Engineer: The target is preprotein translocase subunit SecB from Bacteroidota.

Target sequence: MLEAQKAAFSFESFKVPKFSYDEGNHLGTELNVGFLPSGQYNSESGKFELTLKFVTHDVGNENKVVFELTSISIFKFSPAVPFNEIPPFFYKNAIAIIFPYIRSFISTLTLQADTKLLKLGLMNLSNLEKPLIANTTEV

Starting binder: GFEFEFFYEKDEDEEIDEEFLDKVYNKLADVFAYIRQNPGKNKYYEFTIDENGYEATLKIDAEYDPENDVNLVKVYIYIRKKKKGDDQ

In silico complex, binder last:
């Protein structure tokens, strides 16, 4: 049986209101990466605000933050849809749209700091979709 | 900015392997990054991902509106689970 989904939305903005980088905490060769996604959706306007928090720690020292950031991304459904009618694949697509912006931010920052460059490879996007859906609320 | 229309279809009722879906969406992320950095350079993108017994066809139509500085992007994602005889 064929399953079909359609979605129309705009990606309007991306910003990073908070970040930190401490080179001194990058002691080893491996980093633990944690993402904490959440969303707020207004079904009257169709505005979806996606907050994505990103934290890295040195593998051997989980109490030492190497890099962290909080990003806020704005999407808008046109026309607006009810919260329970947001297409399930929107969440993966939203993360896929945002990830290059985060990667670019990190690359620019570490290059300007003239330090060891943090490199984000392929994301395990499936691990982010479920938390995003679970942490998305209607406003 | 971007204005997206997504069309997603799959051929089976079964859940699609998450590892395969990750490959599909990482490819999309690369394409969206390219369009952002090169607005209006290409109007059409097409890719096939053939792995783990699945085949995904990705078709992307992209227009650039310089007046509003927006990329108008239509994304078609078609996924099928390959039958045993298809993997020749």
């Amino acid at each position: 049986m064929l399953e079909a989904q359609k979605a129309a939305f705009s990606f309007e903005s991306f910003k990073v209101p908070k970040f930190s980088y401490d080179e001194g905490n990058h002691l080893g060769t491996e980093l633990n990466v944690g993402f904490l996604p959440s969303g707020q959706y207004n079904s009257e306007s169709g505005k979806f605000e996606l907050t994505l928090k990103f934290v890295t720690h040195d593998v051997g020292n989980e109490n030492k933050v190497v890099f962290e950031l909080t990003s806020i991304s704005i999407f808008k459904f046109s026309p607006a849809v009810p919260f329970n009618e947001i297409p399930p694949f929107f969440y993966k697509n939203a993360i896929a749209i945002i990830f290059p912006y985060i990667r670019s931010f990190i690359s620019t920052l570490t290059l300007q700091a003239d330090t060891k460059l943090l490199k984000l490879g392929l994301m395990n996007l499936s691990n982010l979709e479920k938390p995003l859906i679970a942490n998305t609320t209607e406003v | 900015g971007f204005e997206f229309e997504f069309f997603y279809e799959k051929d089976e009722d079964e859940e699609i392997d998450e590892e395969f879906l990750d490959k599909v969406y990482n490819k999309l992320a690369d394409v969206f990054a390219y369009i952002r950095q090169n607005p209006g350079k290409n109007k059409y993108y097409e890719f096939t991902i053939d792995e783990n017994g699945y085949e995904a066809t990705l078709k992307i139509d992209a227009e650039y509106d310089p007046e509003n500085d927006v990329n108008l992007v239509k994304v078609y994602i078609y996924i099928r689970k390959k039958k045993k005889g298809d993997d020749q």

Analyst: All structures and effects here come from computation, not from experiment.

Engineer: The first mutant is Ala33→Leu, in the binder's first helix, where alanine rests on the target's Pro100. What happens?

Analyst: The computed effect is neutral, so the starting design stays. Leucine touches the same proline, and its extra bulk finds no new partner.

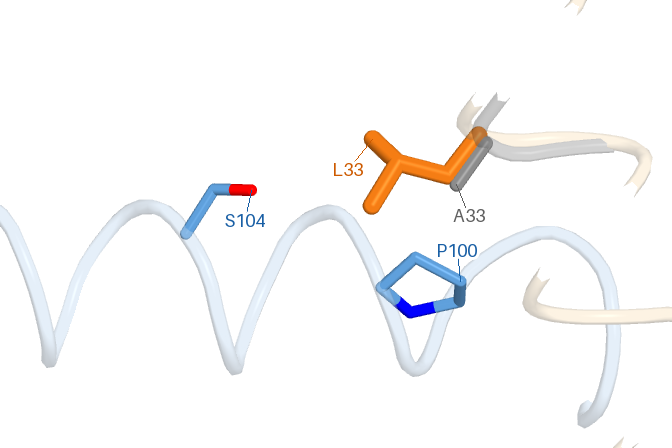
Ala33→Leu near the target's Pro100 and Ser104, with the old side chain gray, the new one orange and target residues blue. In every panel, a dashed line is a polar contact in that particular model; some don't hold up in repeat predictions, and the text doesn't count them.

Engineer: What about Phe32→Tyr, in the same helix? The phenylalanine lies against the target's Ile97.

Analyst: That is computed to be favorable and becomes the best design so far. Tyrosine keeps Ile97, adds the target's Ala96 and hydrogen-bonds to its Asn93. The hydroxyl probably supplies a polar anchor while the ring preserves the packing.

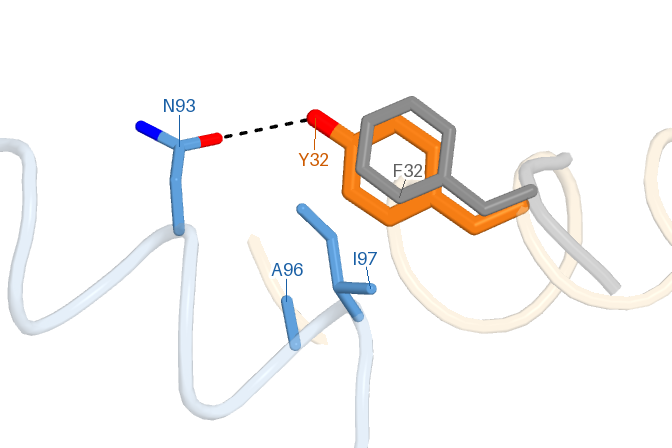
Phe32→Tyr with the target's Asn93, Ala96 and Ile97.

Engineer: And Phe7→Gln with Glu12→His? Phe7, in the binder's first strand, touches the target's Lys6. Glu12, in the following loop, pairs backbones with the target's Met1.

Analyst: The pair is computed to be unfavorable and is dropped. Glutamine still meets Lys6, but histidine only grazes Met1. The lost pairing may matter, though neither substitution is isolated.

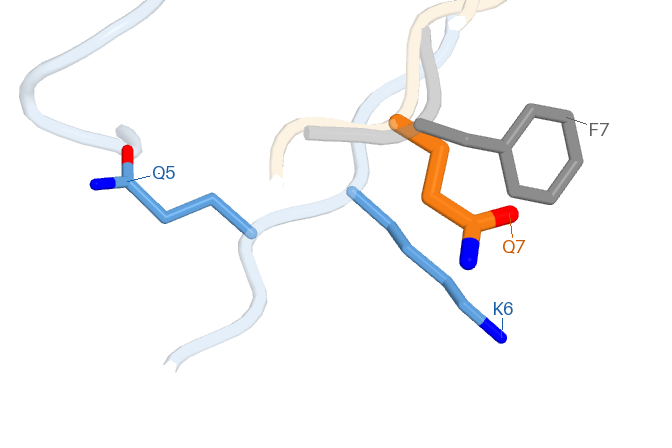
Phe7→Gln with the target's Gln5 and Lys6.

Engineer: Suppose Phe7→Asp comes with Asp11→Met, where Asp11 hardly reaches the target's Met1 and Leu2?

Analyst: The prediction is essentially unchanged, so neither is kept. Asp7 forms a salt bridge with the target's Lys6, and Met11 stays peripheral. An exposed charge pair may gain little over contact with water.

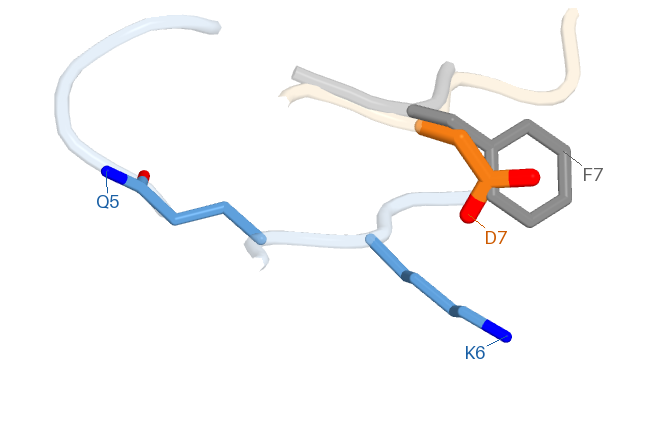
Phe7→Asp with the target's Gln5 and Lys6.

Engineer: Take Phe6→Tyr, Tyr32→Leu and Arg36→Phe. Strand residue Phe6 contacts the target's Phe9, Phe89 and Asn93. Tyr32 bonds to Asn93, and helix residue Arg36 leans on the target's Tyr101.

Analyst: This mutant is computed to be strongly unfavorable and is discarded. Tyr6 and Phe36 both gain the target's Ile97, but Leu32 loses Asn93 and Ala96. That loss plausibly contributes, though all three changed together.

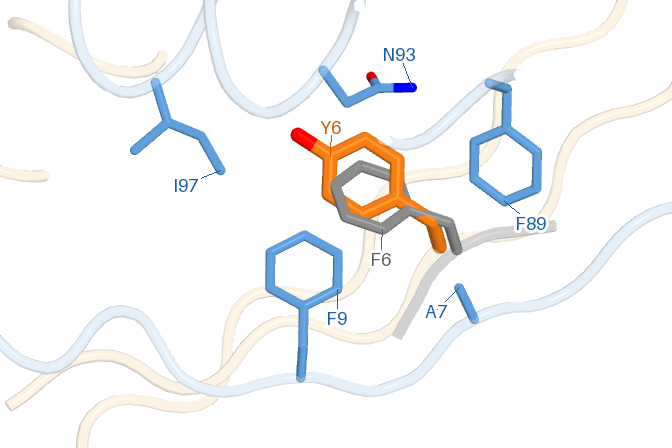
Phe6→Tyr with the target's Phe9, Phe89, Asn93 and Ile97.

Engineer: What if Phe6→Tyr accompanies Asp13→Trp and Arg36→Glu? Loop residue Asp13 has no lasting target contact.

Analyst: The computed result is unfavorable, so none is retained. Tyr6 adds a hydrogen bond to the target's Asn93, Glu36 still touches its Tyr101, and Trp13 finds no stable partner. These contacts don't explain the decline.

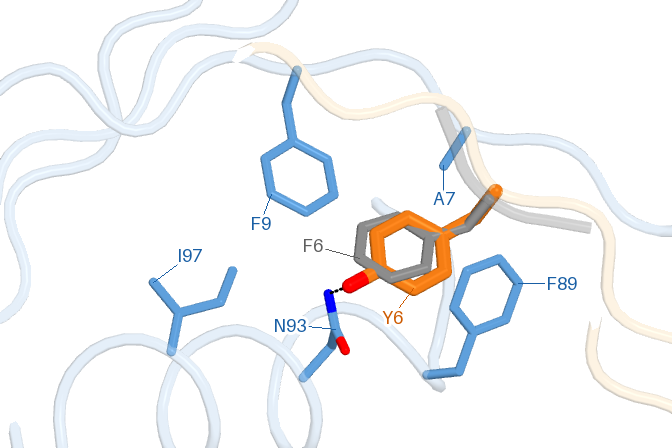
Phe6→Tyr with the target's Ala7, Phe9, Phe89 and Asn93.

Engineer: How does Ala33→Pro fare, at the helix position facing the target's Pro100?

Analyst: It is computed to be highly unfavorable, and alanine stays. The Pro100 contact disappears, as does the bond from the binder's Tyr32 to the target's Asn93. Since leucine is tolerated here, the likely cause is proline distorting the helix, as it lacks a backbone amide hydrogen.

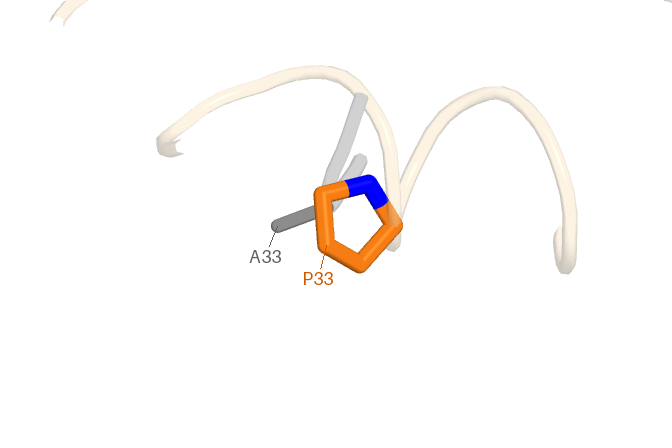
Ala33→Pro, with the old binder laid onto the new pose and no target residue near enough to draw.

Engineer: Consider Gly1→Ile, Glu9→Leu and Arg36→Asn. In the strand, Gly1 brushes the target's Phe11 and Glu9 touches its Ala4, while Arg36 meets its Tyr101.

Analyst: Together they are computed to be unfavorable and are left behind. Ile1 reaches the target's Glu12, Leu9 keeps Ala4, and Asn36 hydrogen-bonds to Tyr101. Nothing there clearly accounts for the setback.

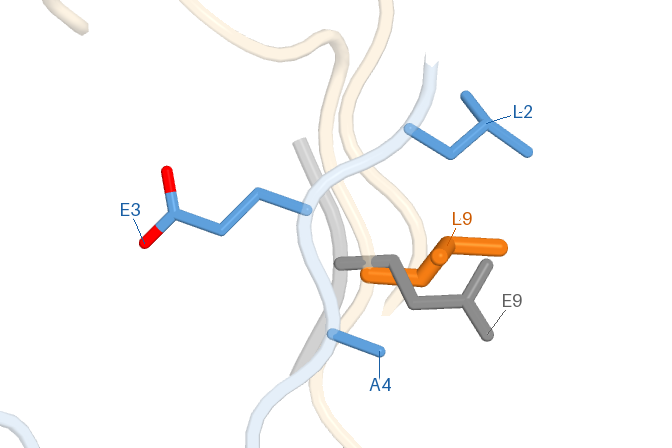
Glu9→Leu with the target's Leu2, Glu3 and Ala4.

Engineer: And Tyr8→Gln? This strand residue pairs backbones with the target's Gln5 and packs against both Gln5 and Phe89.

Analyst: It comes out neutral in the computation and isn't adopted. Glutamine loses the packing on Gln5 but keeps the backbone bond and Phe89, suggesting that the ring is dispensable.

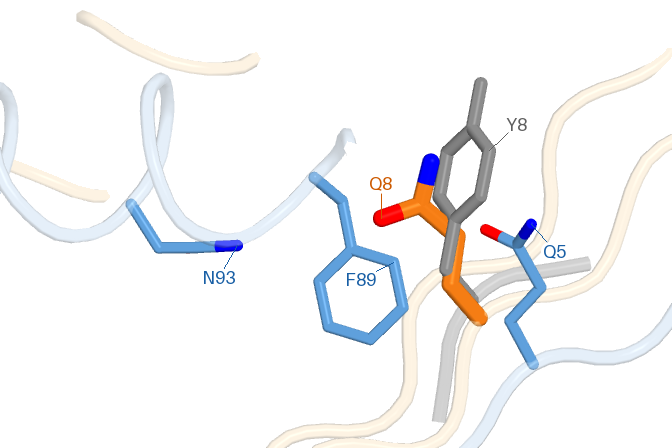
Tyr8→Gln with the target's Gln5, Phe89 and Asn93.

Engineer: What does Tyr32→Arg do, replacing the ring that meets the target's Asn93, Ala96 and Ile97?

Analyst: The effect is computed to be severely unfavorable, so tyrosine remains. No reliable bound arrangement emerges, leaving the new contacts unknown. Presumably this largely nonpolar patch accommodates a charge poorly.

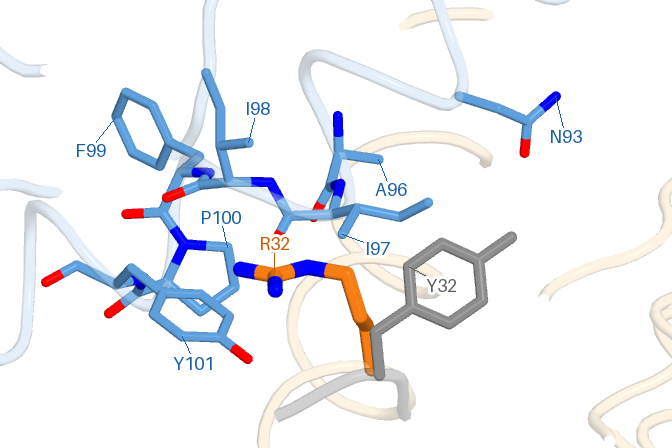
Tyr32→Arg laid onto the earlier design's pose, near the target's Asn93, Ala96 and Ile97.

Engineer: How about Phe6→Ile with Phe7→Glu? The first ring meets the target's Phe9, Phe89 and Asn93, the second its Lys6.

Analyst: This pair is computed to be favorable, and both join Tyr32 in the best design so far. The partners are unchanged, so contacts alone don't explain it. Branched isoleucine suits strands, and glutamate may complement Lys6, but their shares can't be separated.

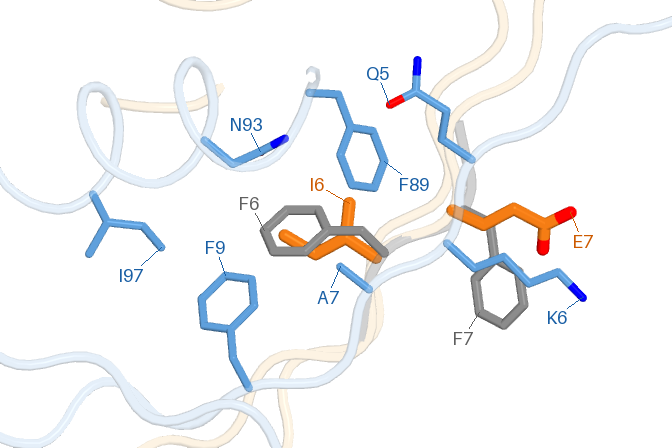
Phe6→Ile and Phe7→Glu with the target's Lys6, Phe9, Phe89 and Asn93.

Engineer: Now Tyr8→Glu, Leu21→Glu and Ala29→Met. Tyr8 touches the target's Gln5 and Phe89. In the helix, Leu21 skims the target's Lys92 and Leu125, and Ala29 sits on its Ala96 and Pro100.

Analyst: The combination is computed to be favorable, and all three enter the best design so far. Met29 keeps alanine's partners and adds the target's Phe99, Met123 and Leu125. The binder's Glu21 and Asp22 form salt bridges with Lys92, while Glu8 retains the backbone bond and Phe89. Filling a hydrophobic hollow and matching a charge could both help.

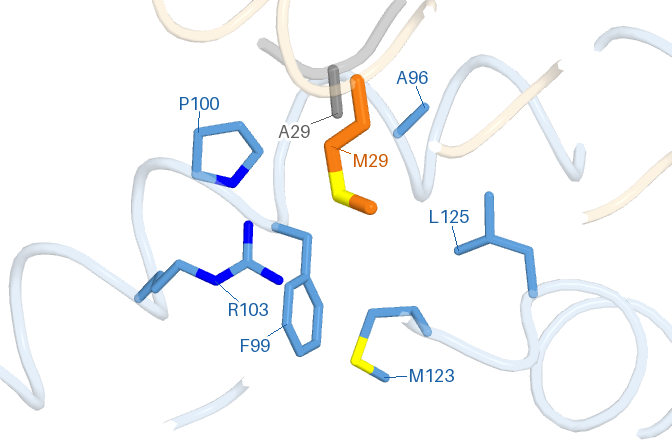
Ala29→Met with the target's Ala96, Phe99, Pro100, Met123 and Leu125.

Engineer: What of Leu28→Glu and Arg36→Lys, both in the helix? Leu28 scarcely meets the target's Asn93, and Arg36 rests on its Tyr101.

Analyst: They are computed to be unfavorable and aren't kept. Glu28 remains marginal and Lys36 adds the target's Pro100, but the binder's Tyr25 loses a hydrogen bond to Asn93. Placing a charge at position 28 may unsettle the neighboring packing, though lysine could also be responsible.

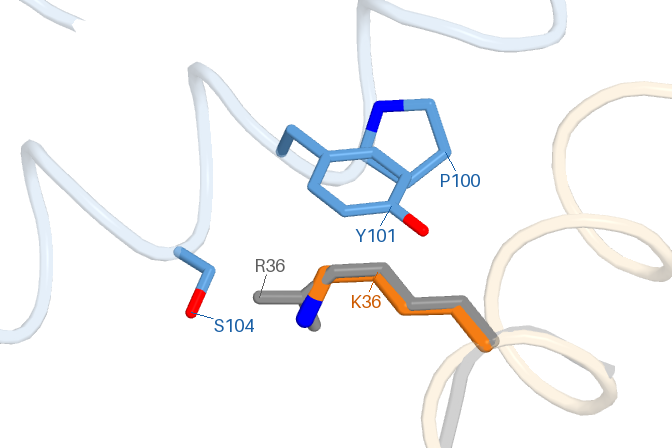
Arg36→Lys with the target's Pro100, Tyr101 and Ser104.

Engineer: And Glu12→Asn alone? This loop glutamate pairs with the backbone of the target's Met1 and lies against its similarly charged Glu3.

Analyst: No real change is computed, so glutamate stays. Asparagine makes no persistent contact, and the binder's Asp13 also loses its bond to Met1. Either these contacts matter little, or relief of repulsion offsets their loss.

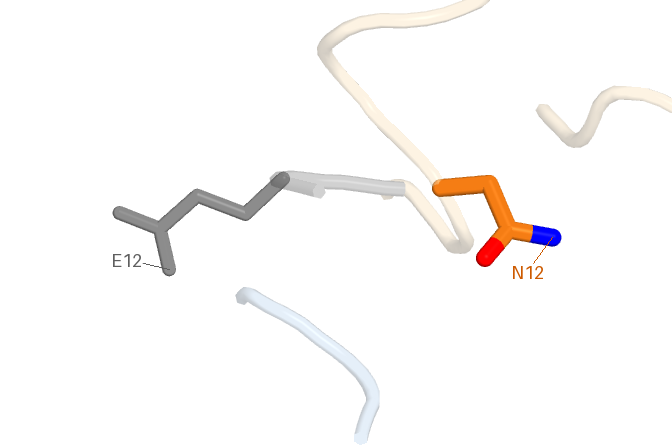
Glu12→Asn, with the old binder laid onto the new pose and no target residue within drawing range.

Engineer: What about Tyr25→Trp? This helix tyrosine packs against the target's Lys92, Asn93 and Leu125 and hydrogen-bonds to Asn93.

Analyst: Tryptophan is computed to be unfavorable and is set aside. It keeps the packing but not the hydrogen bond, and salt bridges to the target's Lys92 and Lys130, from the binder's Asp22 and Glu18, disappear. The missing hydroxyl and larger ring may both contribute.

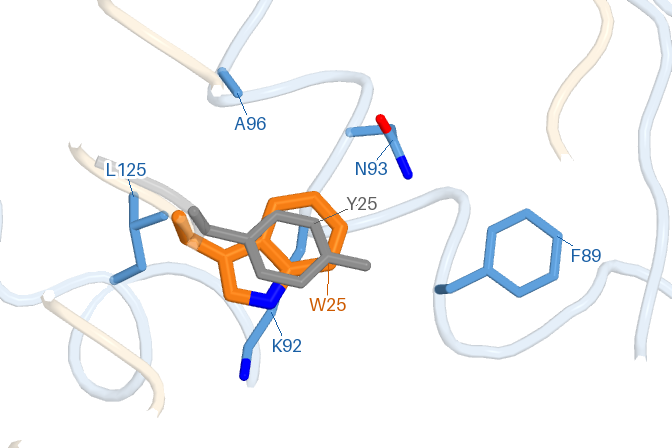
Tyr25→Trp with the target's Lys92, Asn93 and Leu125.

Engineer: Take Glu7→Met, Glu12→Asp and Arg36→Asn. The old residues touch, respectively, the target's Lys6, its Met1 and Glu3, and its Tyr101.

Analyst: On balance they are computed to be neutral, and none carries forward. Met7 only brushes Lys6, Asp12 loses Met1 while staying near Glu3's negative charge, and Asn36 keeps Tyr101. These positions seem tolerant, unless opposing effects cancel.

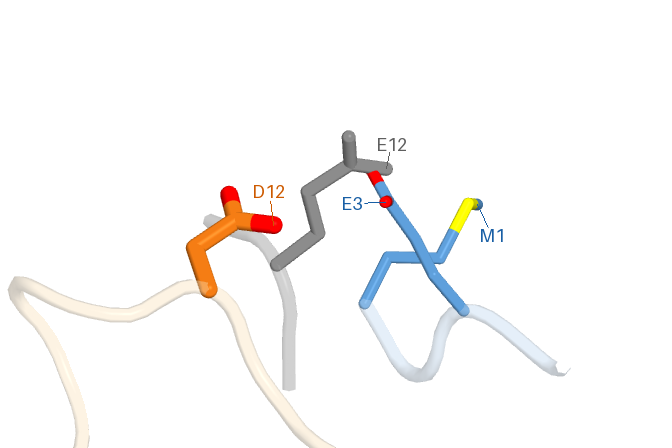
Glu12→Asp with the target's Met1 and Glu3.

Engineer: And Glu5→Arg with Tyr25→Phe? Strand residue Glu5 grazes the target's Ala7 and Ala8, while Tyr25 bonds to its Asn93.

Analyst: This mutant is computed to be unfavorable and is dropped. Arg5 stays peripheral, and Phe25 keeps the packing without the hydrogen bond. Tryptophan loses that bond too, which points toward the hydroxyl, although arginine may share the cost.

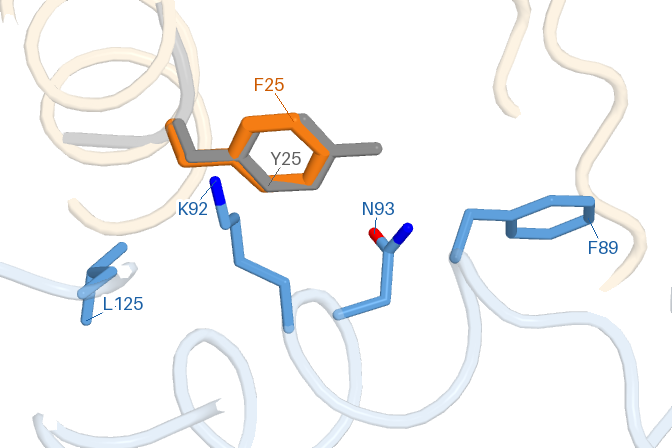
Tyr25→Phe with the target's Phe89, Lys92, Asn93 and Leu125.

Engineer: Which design is best overall?

Analyst: The one carrying Phe6→Ile, Phe7→Glu, Tyr8→Glu, Leu21→Glu, Ala29→Met and Phe32→Tyr. It is computed to be far more favorable than the start, with a confidently predicted interface.

Its sequence: GFEFEIEEEKDEDEEIDEEFEDKVYNKLMDVYAYIRQNPGKNKYYEFTIDENGYEATLKIDAEYDPENDVNLVKVYIYIRKKKKGDDQ

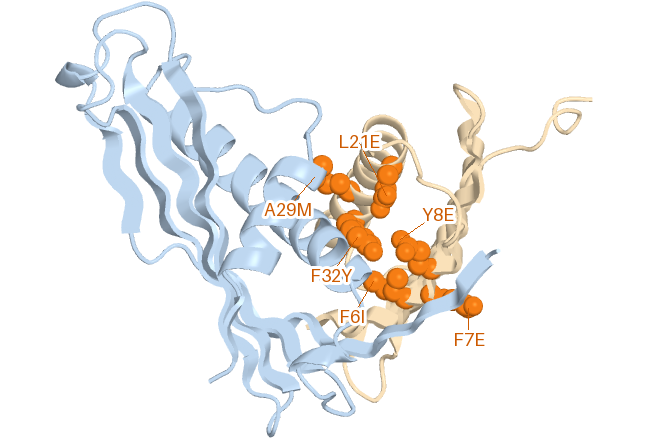
The final complex, with the target pale blue, the binder pale orange and side chains that differ from the start as orange spheres.

Engineer: So what does this target want from a binder?

Analyst: The predictions favor a strand and a helix working together. The strand pairs backbones with the target's residues 3 to 11, laying hydrophobic Phe4 and Ile6 against the target's Phe9. Binder positions 7 and 8 need no aromatic ring.

On the helix, they favor tyrosines at 25 and 32, each combining packing with a hydrogen bond to the target's Asn93. Methionine at 29, reaching the target's Phe99, Met123 and Leu125, and glutamate at 21, facing its Lys92, are favored as part of a group. Position 33 accepts alanine or leucine. The clearest things to avoid are proline at 33, arginine at 32 and tryptophan at 25.